# Designing a minibinder for a Paraclostridium DUF5643 protein

The target is a DUF5643 domain-containing protein from an unclassified Paraclostridium.

Target sequence: MNGEWVFEFKTDRKDLELDTKSLKLNQSFELGKDETITLKEYRTNALGPNIIYDRNIHNKDLVSYDIKLLGKDNLGNDVEFYLINANENKGKLTLSNLEENLDKNATELKLVPYAAKQPNTSGKMSDDFKKIGDAFTINLNELK

Starting binder: SNLYFYVDLKERKVYFPDKNGNIRSRKLIDEVVDALRKASPEGQEALLEELAEKIELYIRRFLQ

All structures and outcomes here are a model's predictions, unverified by experiment.

## The strand edge and the target's L47 and L98

The first variant, L3W/E49R, brings no predicted change in affinity. In the binder's first strand, W3 packs against the target's M1, G3, E4 and W5 and adds backbone hydrogen bonds, but the pose shifts and binder V7 loses its pairing with W5. In the second helix, R49 gives up the glutamate's salt bridge to target R13. Gains and losses may cancel, and the starting design remains the incumbent.

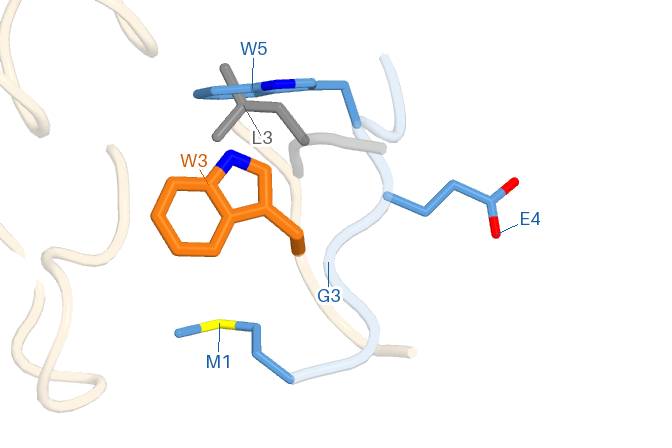
L3W near target M1, G3, E4 and W5, with the old binder laid onto the new pose (old side chain gray, new orange, target blue). These views use one predicted model apiece and draw its polar contacts as dashes; some don't hold up in repeat predictions, and the text doesn't count them.

Under R26H/Q44T, interaction with the target is expected to be disfavoured. H26, in the third strand, still packs against the target's L98 and E99. T44, in the second helix, loses the glutamine's contact with target W5, and the first strand loses contacts too. That makes Q44T the likelier culprit, though it is not tested alone.

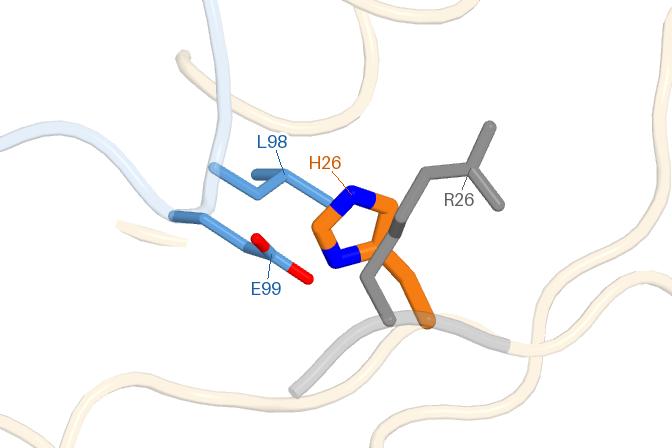
R26H beside target L98 and E99.

The predicted effect of L51A is that binding gets weaker. Alanine still touches target L47 from the second helix, but the pose shifts: binder I29 gains a backbone hydrogen bond with target L98, while binder F5 loses its own with target F7. Leucine's bulk probably helps seat the helix so that the strands can pair.

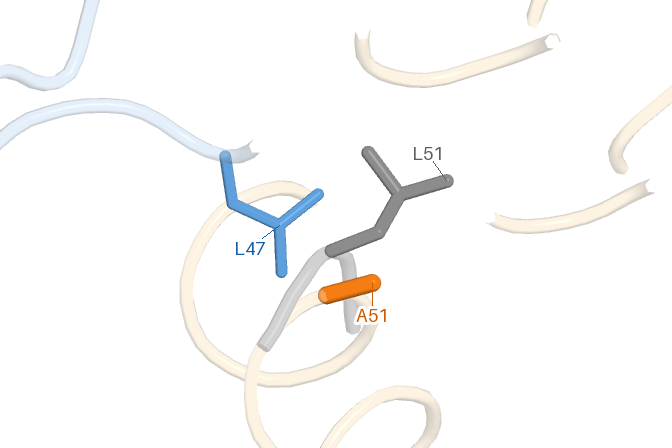
L51A beside target L47.

## Along the binder's second helix

Relative to the incumbent, E45R/F62I leaves predicted binding about the same. R45 forfeits a salt bridge to target R13, and I62 keeps the phenylalanine's contact with target S96 but not with Y82. Neither lost contact appears essential.

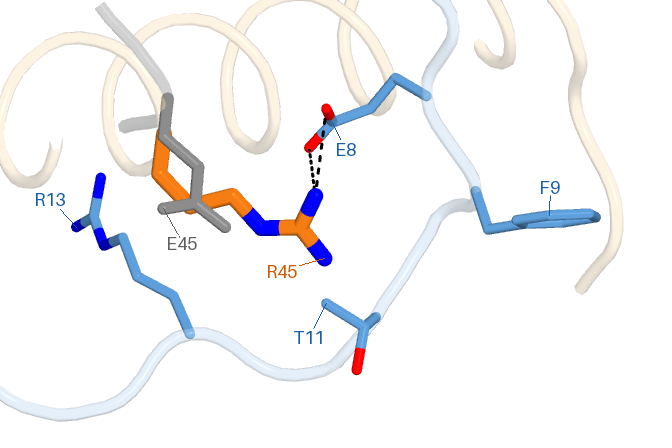
E45R near target E8, F9, T11 and R13.

For K13R/L57M, predicted affinity improves, and this variant becomes the incumbent. Binder position 13, in the second strand, makes no steady target contact with either side chain. M57 trades leucine's packing on target Y82 for light touches across Y82 to I84 and T94 to S96. Flexible methionine may fit this surface more easily, but the contacts don't explain the gain, and neither mutation can claim it alone.

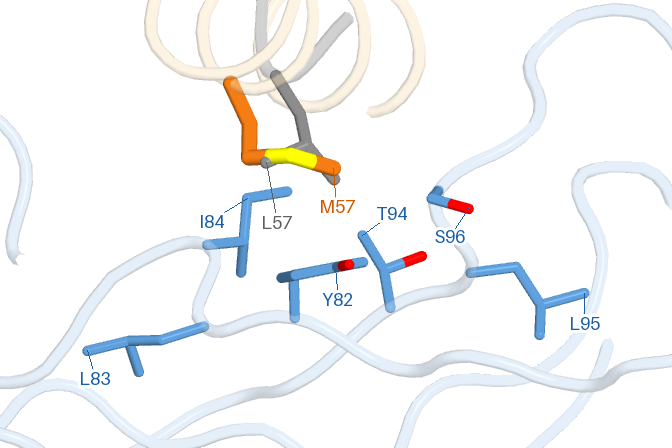
L57M among target Y82, L83, I84, T94, L95 and S96.

## The first strand and the helices beside it

With Y4E/L36N, the modelled interaction is strongly disfavoured. E4 loses the tyrosine's packing on target V6, and the pose shifts, taking binder L48 off target F7. L36, in the first helix, only grazes target T11, and N36 makes no steady contact. If that leucine supports the binder's core, a polar replacement could unsettle the fold.

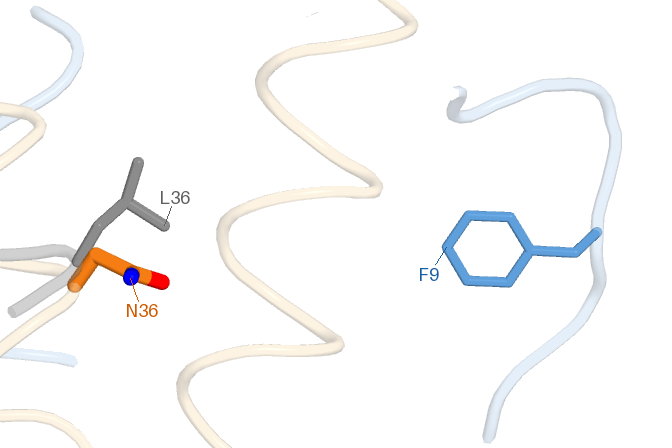
L36N with target F9.

S1K/A52V is expected to make binding much weaker. The binder's first residue has no steady target contact before or after, and V52 loses alanine's light touch on target F7. Branched valine suits a helix less well than alanine, but the contacts alone don't account for so large a drop.

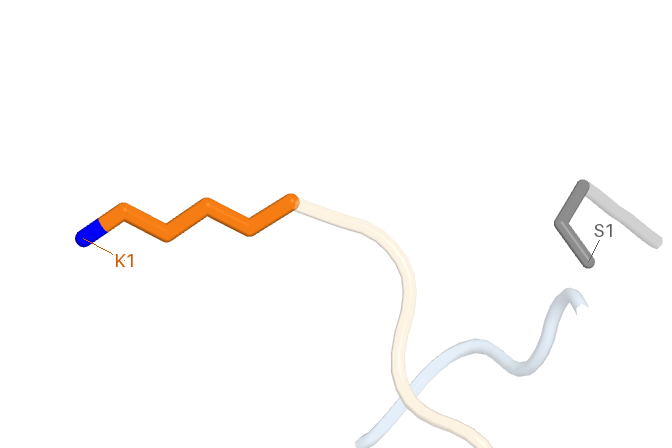
S1K, with the old binder laid onto the new pose and no target residue close enough to draw.

Compared with the incumbent, R37K is predicted to bind about equally well. Lysine keeps the charge on the first helix but drops arginine's glancing contacts with the target's T11, D12 and K14, which seem to contribute little.

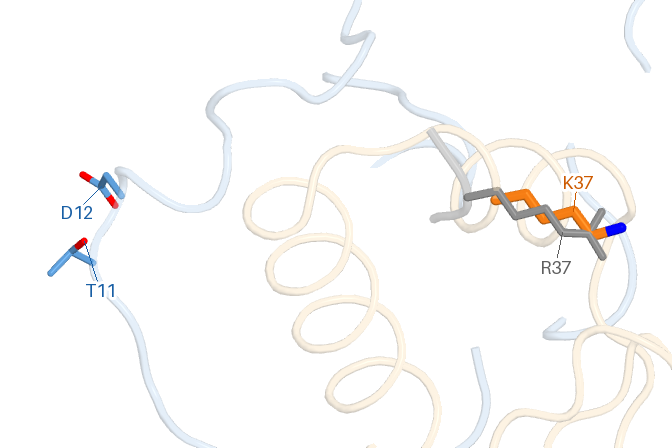
R37K near target T11 and D12.

Predicted affinity for L3M/I55Q declines sharply. M3 loses only a faint contact with target E4. In the second helix, I55 packs against target L98, whereas Q55 hardly reaches it; the pose shifts, and binder Y58 leaves L98 as well. Putting a polar amide into this hydrophobic cluster is the more plausible cause.

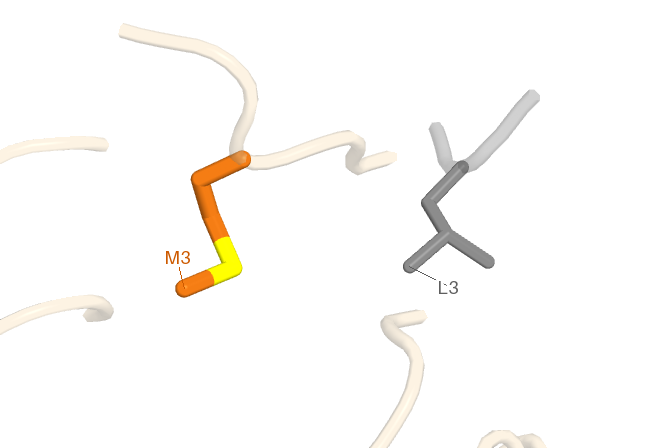
L3M, with the old binder laid onto the new pose and no target residue close enough to draw.

Under Y4N/I29K, the modelled interaction is essentially unaffected. N4 only brushes the target's V6 and E8. K29, in a loop, preserves isoleucine's packing on the target's E99, E100 and N101 and adds a hydrogen bond to the backbone of L47. Unless that masks a loss, tyrosine is dispensable at position 4, so the Y4E/L36N drop may stem from the new charge or from L36N.

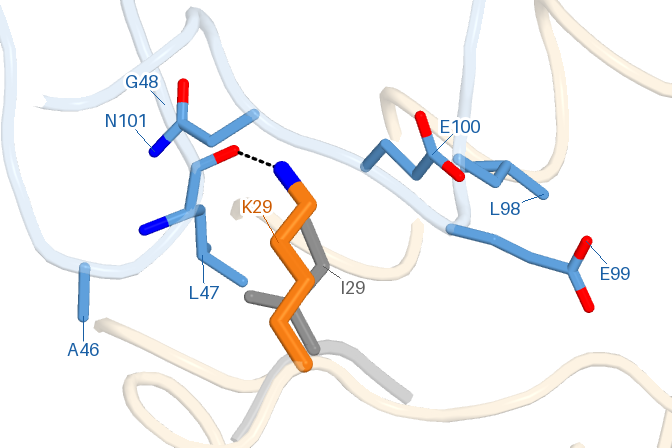
I29K near target A46 to G48 and L98 to N101.

## Polar contacts across the interface

The predicted result of E31V/Q44E is that binding gets far weaker. In the incumbent, the first helix's E31 grazes target A46, and Q44 packs on target F9. The variant cannot be docked with confidence, so its contacts are unknown. Both variants that replace Q44 fare worse, hinting that glutamine matters, although each carries a second mutation.

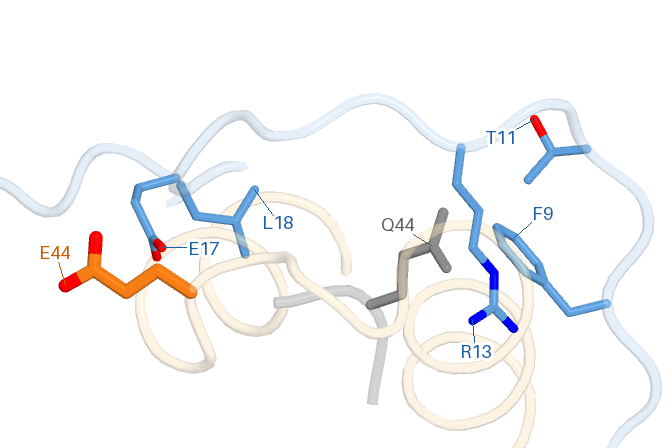
Q44E near target F9, T11, R13, E17 and L18, with the variant laid onto the incumbent's pose.

Against the incumbent, K27L/A39P makes the predicted interaction much weaker. K27, in the third strand, packs on target E99 and hydrogen-bonds to it through the backbone, while A39 sits in a loop skimming the target's K14 to L16. No reliable pose emerges for the variant. Leucine removes a positive charge beside an acidic loop, and proline restricts the backbone; either could be responsible.

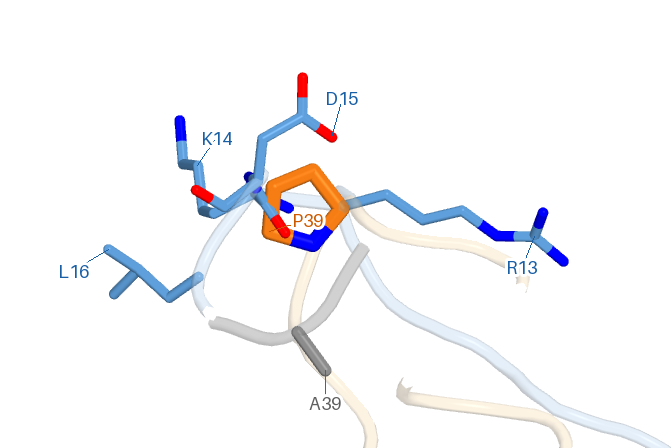
A39P near target R13 to L16, with the variant laid onto the incumbent's pose.

E53L/R61W shows no real departure in computed affinity, so the incumbent stays. Both second-helix positions give up salt bridges, E53 with target K92 and R61 with target D66. Instead, L53 packs on the target's R13 and I84, and W61 on D66, Y82, M125 and F129. Added packing appears to compensate for the lost charge pairs.

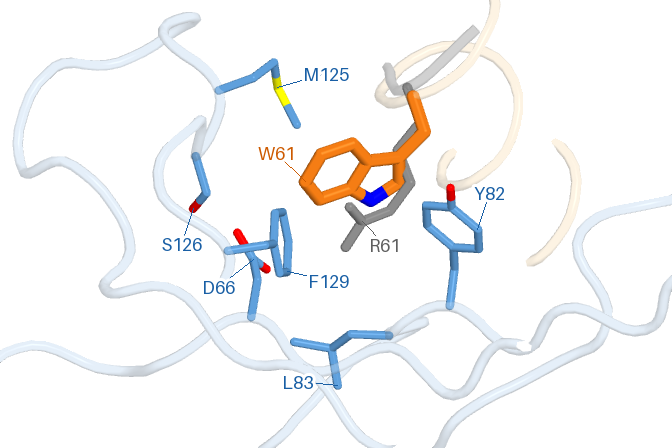
R61W near target D66, Y82, L83, M125, S126 and F129.

Under E50K, binding is expected to be heavily disfavoured. From the second helix, E50 hydrogen-bonds with the target's N45 and N50 and packs on L47; with lysine, the model finds no convincing pose. A carboxylate can accept hydrogen bonds from asparagine amides, whereas lysine's ammonium group only donates them, which probably explains the decline.

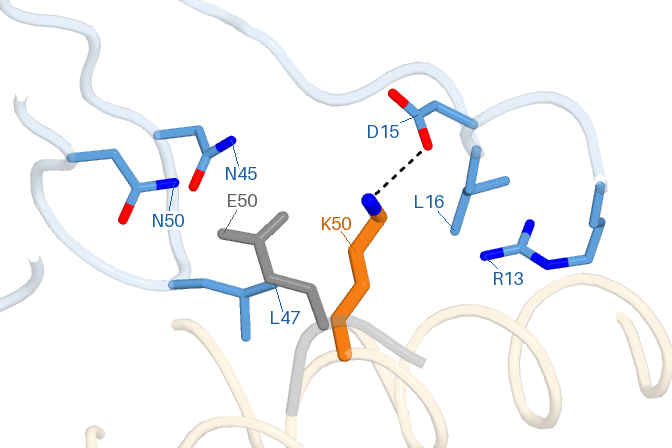
E50K near target R13, D15, L16, N45, L47 and N50.

## The target's loops around E99 and L47

R26A is predicted to make binding neither stronger nor weaker. Alanine keeps arginine's contact with target E99 and also meets L98, although binder I29 loses its packing on E99 to N101. Position 26 seems to need neither length nor charge, which further implicates Q44T in the R26H/Q44T decline.

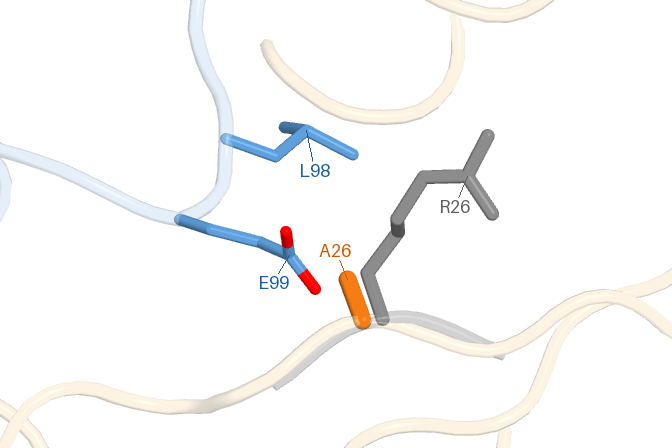
R26A beside target L98 and E99.

Relative to the incumbent, V32A strengthens the predicted interaction and is carried forward. In the first helix, A32 retains valine's packing on target L47 and gains a backbone hydrogen bond with A46. Nearby, binder I29 now packs on L47 and bonds to the backbone of L98. The smaller side chain probably lets the two backbones draw closer.

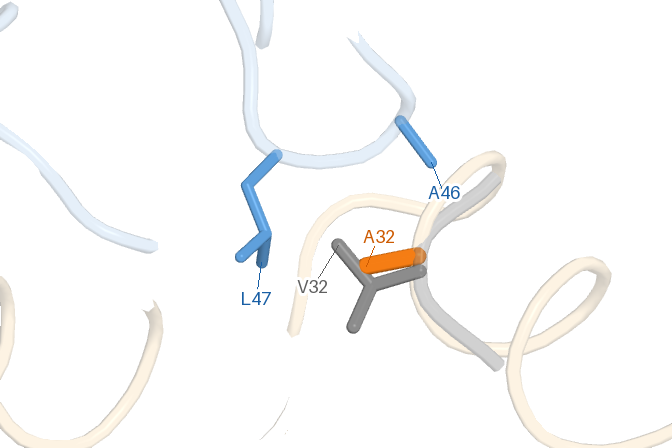
V32A beside target A46 and L47.

## What the target wants

The best design combines K13R, V32A and L57M. Its modelled interface is confident, and its predicted binding is far better than the starting design's.

Final binder: SNLYFYVDLKERRVYFPDKNGNIRSRKLIDEAVDALRKASPEGQEALLEELAEKIEMYIRRFLQ

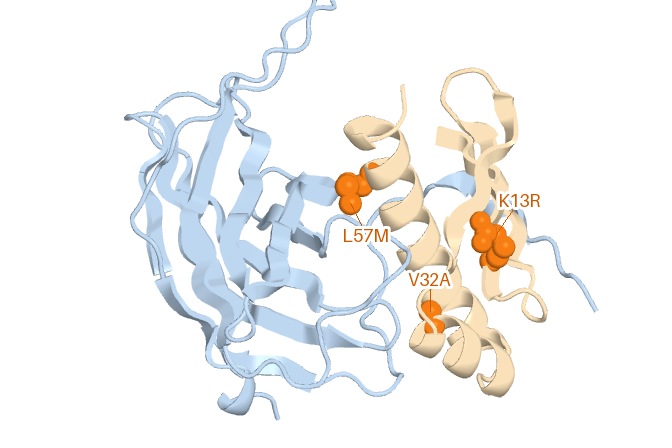
The final complex, with the target pale blue, the binder pale orange and side chains that differ from the start as orange spheres.

The predictions favour a binder built around the target's L47 and L98. Near L47, they prefer a small alanine at binder position 32, a full-sized leucine at 51, and a glutamate at 50 to hydrogen-bond with the target's N45 and N50. Target L98 appears to want hydrophobic partners, such as binder I55 and Y58. Binder F5, L48 and A52 cover target F7, while M57, R61 and F62 meet the surface around the target's Y82 and I84.

Positions 26 and 37 tolerate the changes tried, and the salt bridges from 53 and 61 look replaceable by packing. The clearest mutations to avoid are E50K and L51A. Paired mutations also suggest, less firmly, caution about polar residues at 36 or 55, valine at 31 or 52, proline at 39, and replacing K27 or Q44.